Interviewer: The target is the bacterial response regulator PleD: METPKILVAGTAEPTIRLVREALEPLDYQIVTARAMSVALFLAQKNLPELIVSPLEMLDGDGFSFLYELKLDEELQDIPFVFCLSSQPETQTELQAMKEGATKVVVNSMAPLEFRSLVNPLILDRLTSKGKRQEHTPE

The starting binder is a nanobody: QVQLQESGGGLVQPGGSLRLSCAASGSIDSIYRMGWYRQVPGKERELVATIADDGFTNFADSARGRFTISRGNAKNTVYLQMNNLKPEDTAVYYCWSFEHIGRIRFTWGQGTQVTVSS

Folding the sequences together gives this model.
Amino acid sequence: METPKILVAGTAEPTIRLVREALEPLDYQIVTARAMSVALFLAQKNLPELIVSPLEMLDGDGFSFLYELKLDEELQDIPFVFCLSSQPETQTELQAMKEGATKVVVNSMAPLEFRSLVNPLILDRLTSKGKRQEHTPE
Amino acid sequence: QVQLQESGGGLVQPGGSLRLSCAASGSIDSIYRMGWYRQVPGKERELVATIADDGFTNFADSARGRFTISRGNAKNTVYLQMNNLKPEDTAVYYCWSFEHIGRIRFTWGQGTQVTVSS
Repeated sequence: METPKILVAGTAEPTIRLVREALEPLDYQIVTARAMSVALFLAQKNLPELIVSPLEMLDGDGFSFLYELKLDEELQDIPFVFCLSSQPETQTELQAMKEGATKVVVNSMAPLEFRSLVNPLILDRLTSKGKRQEHTPE
Repeated sequence: QVQLQESGGGLVQPGGSLRLSCAASGSIDSIYRMGWYRQVPGKERELVATIADDGFTNFADSARGRFTISRGNAKNTVYLQMNNLKPEDTAVYYCWSFEHIGRIRFTWGQGTQVTVSS
């Protein structure tokens, strides 16, 4: 029985703090990765229930990261949230949604507001996994 | 493989402009995104801007509004137009490409120096 994991990519301390404050009280484990290459590896290894990403990374960008996740059949359905240091331009938000991001938010939002936005997505995944695991052909 | 060649760096006064160019050669059909990073000595390399095959652009906050990124008529050349340059923009600017050929590959250019000083 594995603790649900949340992957936070990038180096933005305010984003990491937001995610920890919002989600650690719910007994989710927060896994962090500074570089895109490490974030991809940890996504594959940990199969997180949520991925939170900036637009800027040490060896890539958030759109390249999202693209790679969508190519992987095991990772393509994980909710992906861009969490940014400032409000994006409308075209950036539209492109993110077009490429399959679940939400685009800013890291200055309140932790409980962030929780309210993402926890339903996490629970939907955990419930779906439970239904598949509970289904036993007789 | 992809090879990247930067040009256009130099010395400029505060408030001035520079245009950087990057020419890609080799197996360029595998490139999904190109862009620019910069590095100040003693600091980590940081994103400046990227441009995708479909023309979508992404900018770091420090560059948004002052810099533009564009592609030449052929998909193998990328330009960074830098306006209203400030002393804090002084860095080595590296062209970067993101390639997917069954595995993730990143290619870096050799870098071009941009110096903003009076």

How does it sit?

Designer: Numbering each chain sequentially, CDR3 lies against the target helices carrying Met36, Leu40 and Glu68. CDR1 and CDR2 gather around target Phe63, and the framework meets the target loop from Leu55 to Asp61. All structures and outcomes here are computed predictions, not assay measurements.

Interviewer: What about valine in place of Tyr32 and asparagine in place of Phe106?

Designer: Tyr32 in CDR1 rests on target Tyr67, and Phe106 in CDR3 on target Met36 and Asp59. This candidate is a far better predicted binder and becomes the parent sequence. Valine keeps the Tyr67 contact, while asparagine hydrogen-bonds to the Asp59 backbone. A polar group may suit that acidic loop, though neither edit can be credited alone.

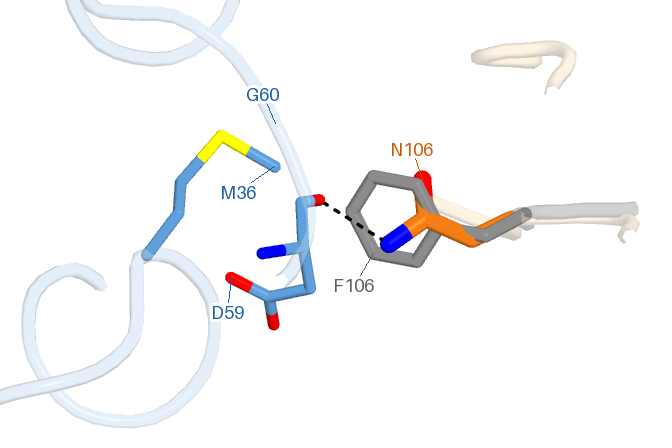
Asparagine in place of Phe106 near target Met36, Asp59 and Gly60, with the old side chain gray, the new one orange and target residues blue. Only one of the repeated predictions is pictured each time, with dashes for its possible hydrogen bonds; the description keeps to bonds found in a majority of the models.

Interviewer: And histidine in place of Arg33, with tyrosine in place of Phe56?

Designer: Arg33 in CDR1 forms salt bridges with target Asp61 and Glu99 and touches Phe63. Phe56 in CDR2 lies against target Phe63, Thr92 and Gln95. The candidate ranks far worse, with no reliable placement on the target. Histidine is shorter and mostly uncharged, so it probably cannot replace those bridges; tyrosine's hydroxyl may also fit badly.

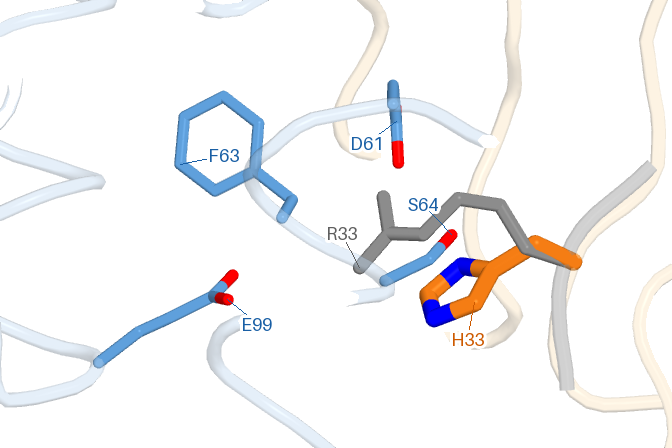
Histidine in place of Arg33, overlaid on the parent pose near target Asp61, Phe63 and Glu99.

Interviewer: How about threonine in place of Phe56 and valine in place of Asn58?

Designer: Both CDR2 residues touch target Phe63, and Asn58 also hydrogen-bonds to target Asp61 and the Leu55 backbone. The edits are predicted to impair binding severely. No dependable pose emerges, plausibly because threonine covers less surface and valine's side chain cannot hydrogen-bond.

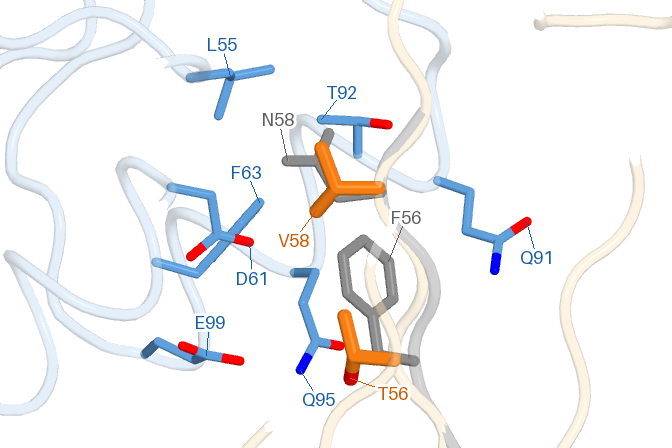
Threonine in place of Phe56 and valine in place of Asn58, overlaid on the parent pose near target Leu55, Phe63 and Gln95.

Interviewer: What comes of tryptophan in place of Arg33 and tyrosine in place of Asn106?

Designer: Arg33 pairs with target Asp61 and Glu99, and Asn106 bonds to the target's Asp59 backbone. The result is a much poorer predicted binder, whose position is uncertain. Bulky rings may be unable to reproduce those polar contacts.

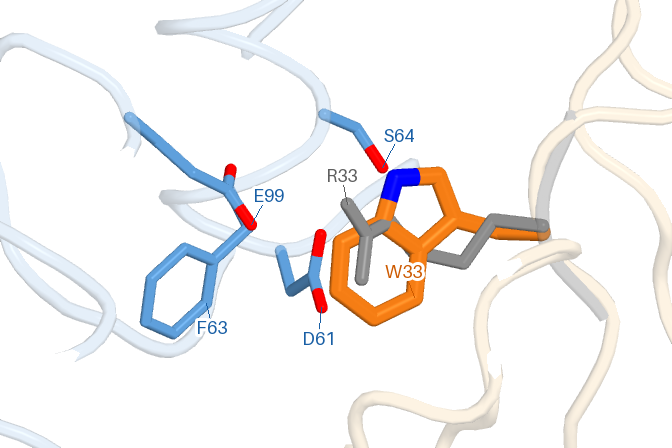
Tryptophan in place of Arg33, overlaid on the parent pose near target Asp61, Phe63 and Glu99.

Interviewer: And serine in place of Asp29?

Designer: Asp29, in CDR1, has no lasting contact with the target. The candidate ranks about the same, so the parent sequence stays. Serine makes no steady contact either, suggesting this position contributes little.

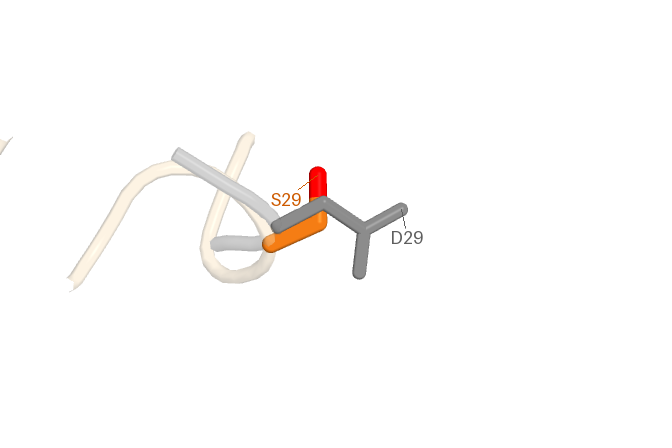
Serine in place of Asp29, with no target residue close enough to draw.

Interviewer: What about glycine in place of both Ala52 and Arg103?

Designer: Neither Ala52 in CDR2 nor Arg103 in CDR3 consistently touches the target. The pair is predicted to improve binding and is carried forward. The glycines make no steady contacts, but binder Arg33 now packs against target Asp61 and Ser64, and binder His100 against Tyr67. Arg33 loses its Glu99 bridge, and binder Asn58 its bond to target Asp61. Added flexibility may let the loops settle, but the contacts don't clearly explain the gain.

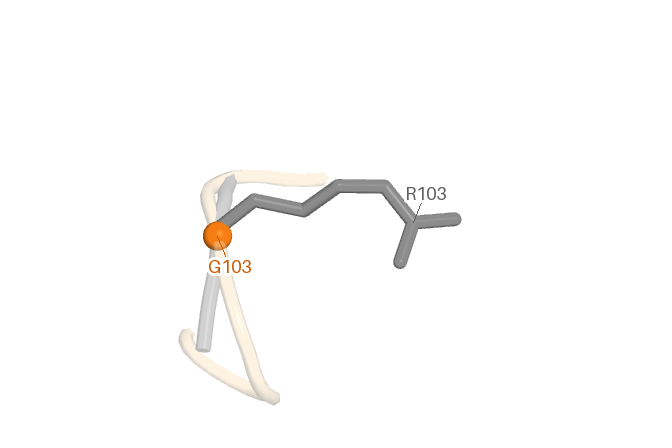
Glycine in place of Arg103, with no target residue close enough to draw.

Interviewer: Suppose we have aspartate in place of Arg33 and serine in place of Phe98?

Designer: Arg33 still bridges to target Asp61, while Phe98 in CDR3 covers target Met36, Ser64 and Glu68. This ranks far below the parent sequence, and the model cannot place it with confidence. Aspartate would likely repel Asp61, and serine would leave the helix surfaces uncovered.

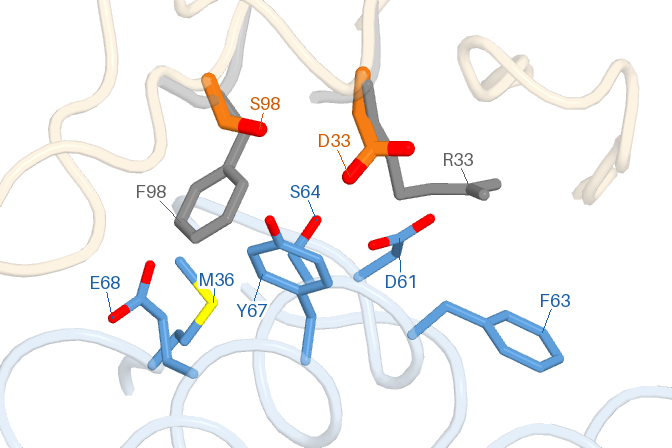
Aspartate in place of Arg33 and serine in place of Phe98, overlaid on the parent pose near target Met36, Asp61 and Glu68.

Interviewer: And leucine in place of both Phe56 and Phe98?

Designer: Phe56 contacts target Phe63, Gln91, Thr92 and Gln95; Phe98 contacts target Met36, Ser64 and Glu68. Together the edits give a far poorer predicted binder with no trustworthy pose. Leucine is also hydrophobic, so at least one site may need a broad, flat ring.

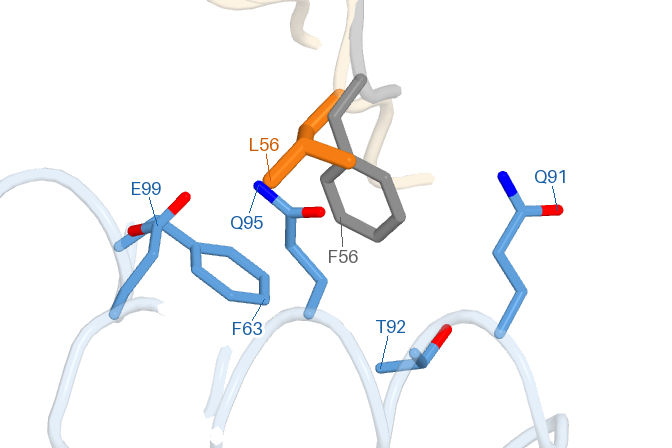
Leucine in place of Phe56, overlaid on the parent pose near target Phe63, Thr92 and Gln95.

Interviewer: How about tyrosine in place of Val32 and arginine in place of Ile104?

Designer: Val32 touches target Tyr67, and Ile104 in CDR3 sits against target Leu40 and Glu68. The candidate ranks much worse. The restored tyrosine meets target Ser64 and Tyr67, while binder Arg33 loses Ser64, perhaps through crowding. Arg104 holds no steady contact despite the nearby Glu68, suggesting that this site prefers nonpolar packing to charge.

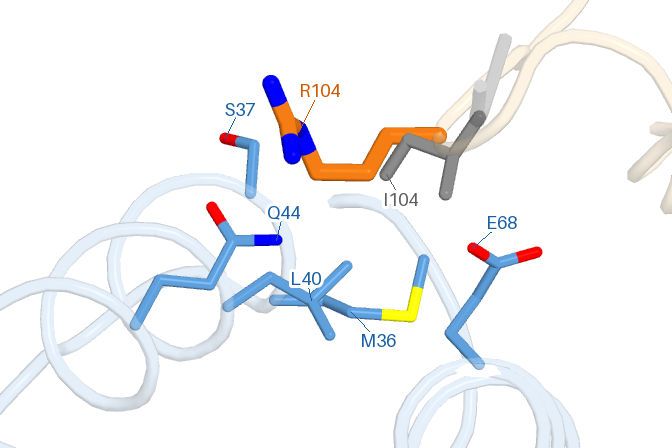
Arginine in place of Ile104 near target Met36, Leu40 and Glu68.

Interviewer: What happens with isoleucine in place of Arg33 and arginine in place of Phe56?

Designer: Arg33 lies against target Asp61, Phe63 and Ser64, and Phe56 between target Phe63 and the Gln95 helix. These edits are predicted to impair binding greatly, leaving the pose unresolved. An arginine at 56 apparently cannot make up for losing both the original salt bridge and the ring.

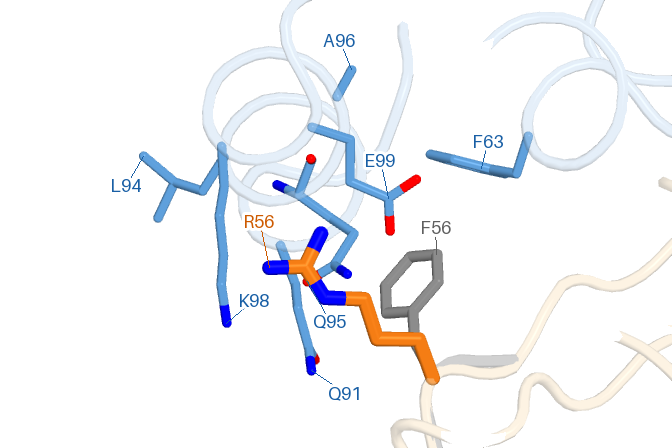
Arginine in place of Phe56, overlaid on the parent pose near target Phe63, Gln95 and Glu99.

Interviewer: And phenylalanine in place of Ile104?

Designer: Ile104 touches target Leu40 and Glu68. This candidate is a better predicted binder and becomes the parent sequence. Phenylalanine keeps both contacts and adds target Met36 and Ser37, while binder Phe98 gains Tyr67. The larger nonpolar side chain probably fills the space between the helices more fully, and here the gain belongs to a single edit.

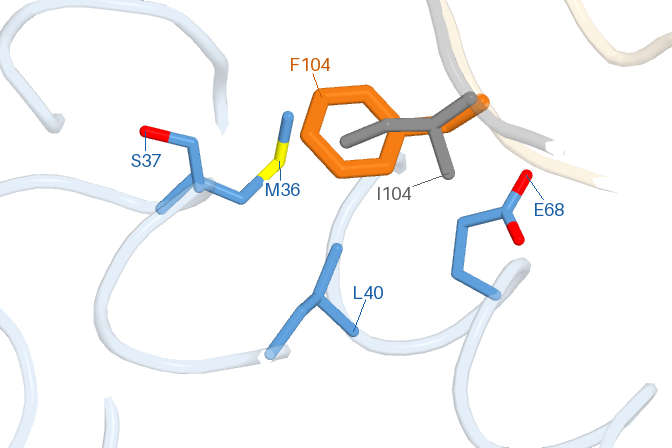
Phenylalanine in place of Ile104 near target Met36, Ser37, Leu40 and Glu68.

Interviewer: What about leucine in place of Arg33 and asparagine in place of Asp54?

Designer: Arg33 pairs with target Asp61. Asp54 in CDR2 hydrogen-bonds to target Gln95 but sits near the like-charged Glu99. The candidate ranks far worse and finds no convincing pose. Any relief from repulsion is probably outweighed by losing arginine's salt bridge.

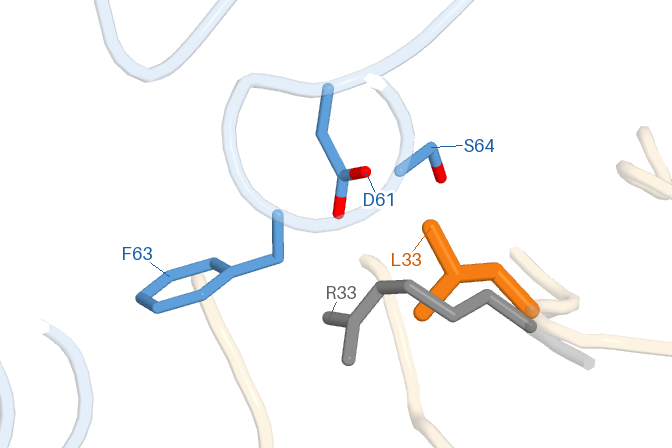
Leucine in place of Arg33, overlaid on the parent pose near target Asp61, Phe63 and Ser64.

Interviewer: And valine in place of Arg33, with isoleucine in place of Asn58?

Designer: Both original residues touch target Phe63, with Arg33 bridging to target Asp61 and Asn58 bonding to the Leu55 backbone. A much poorer predicted binder results, without a reliable pose. Nonpolar side chains might suit Phe63, but would forfeit both polar links.

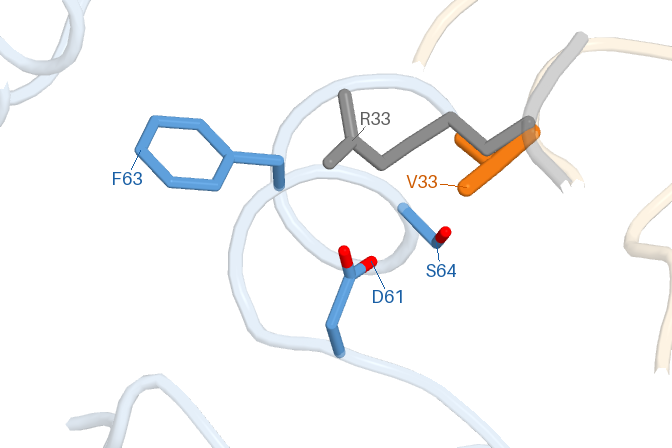
Valine in place of Arg33, overlaid on the parent pose near target Asp61, Phe63 and Ser64.

Interviewer: How does leucine in place of Phe98 fare with glutamate in place of Phe104?

Designer: The two rings share target Met36 and Glu68; Phe98 also reaches Ser64 and Tyr67, and Phe104 reaches Ser37 and Leu40. The edits are predicted to impair binding sharply, and the placement becomes uncertain. Leucine likely covers less, while glutamate would put negative charge beside Glu68 and a nonpolar patch.

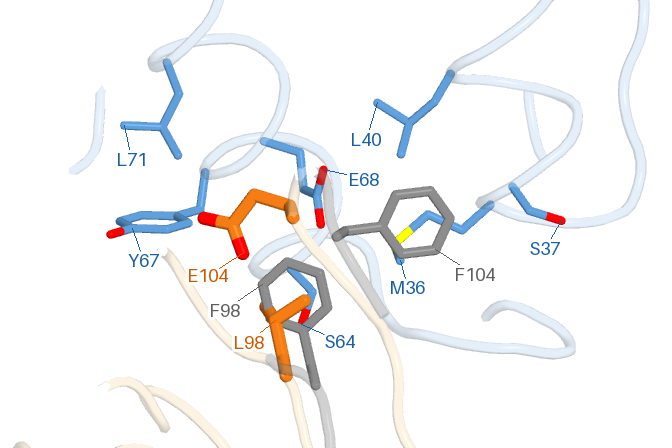
Leucine in place of Phe98 and glutamate in place of Phe104 near target Met36, Leu40 and Glu68.

Interviewer: And serine in place of Thr50, with phenylalanine in place of His100?

Designer: Thr50 in CDR2 packs against and hydrogen-bonds to target Asp61. His100 in CDR3 touches target Tyr67, Glu68 and Leu71, hydrogen-bonding to Glu68. The candidate ranks worse and is set aside. Serine keeps only the hydrogen bond, and phenylalanine makes no steady contact. Binder Tyr37 gains target Gly60, but binder Leu47, Trp96 and Phe98 each lose a contact. Histidine's bond may hold its loop in position, though either edit could be responsible.

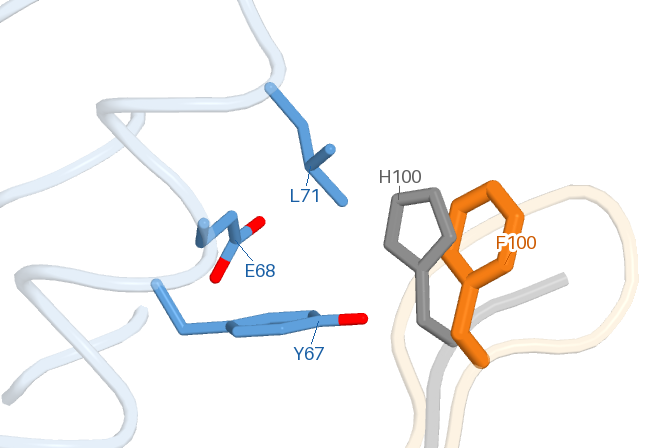
Phenylalanine in place of His100 near target Tyr67, Glu68 and Leu71.

Interviewer: Which design is best overall?

Designer: The one carrying Val32, Gly52, Gly103, Phe104 and Asn106. It is a far better predicted binder than the start, with a confidently modelled interface.

Its sequence is: QVQLQESGGGLVQPGGSLRLSCAASGSIDSIVRMGWYRQVPGKERELVATIGDDGFTNFADSARGRFTISRGNAKNTVYLQMNNLKPEDTAVYYCWSFEHIGGFRNTWGQGTQVTVSS

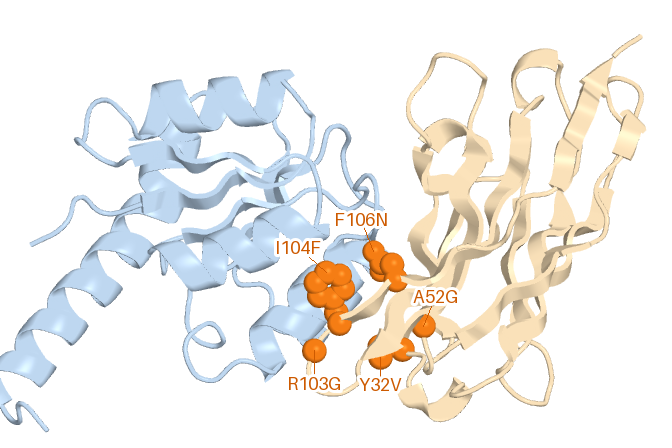
The final complex, with the target pale blue, the binder pale orange and side chains that differ from the start as orange spheres.

Interviewer: What does this target want from a binder?

Designer: The predictions favor phenylalanines at binder positions 98 and 104 over the target's Met36 and Glu68 helices, and at 56 beside target Phe63. They favor polar partners for the target's acidic loop: Arg33 and Thr50 for Asp61, and Asn58 and Asn106 for the backbone. Binder His100 bonds to target Glu68, and compact Val32 suffices against Tyr67. The framework helps too, with binder Tyr37 bonding to the loop backbone, and Glu44 and Arg64 pairing with target Arg34 and Glu89.

The predictions disfavor replacing Arg33, giving up those rings, making position 58 nonpolar or putting a charge at 104. Most of that evidence comes from paired edits, so the clearest single preference is phenylalanine over isoleucine at 104.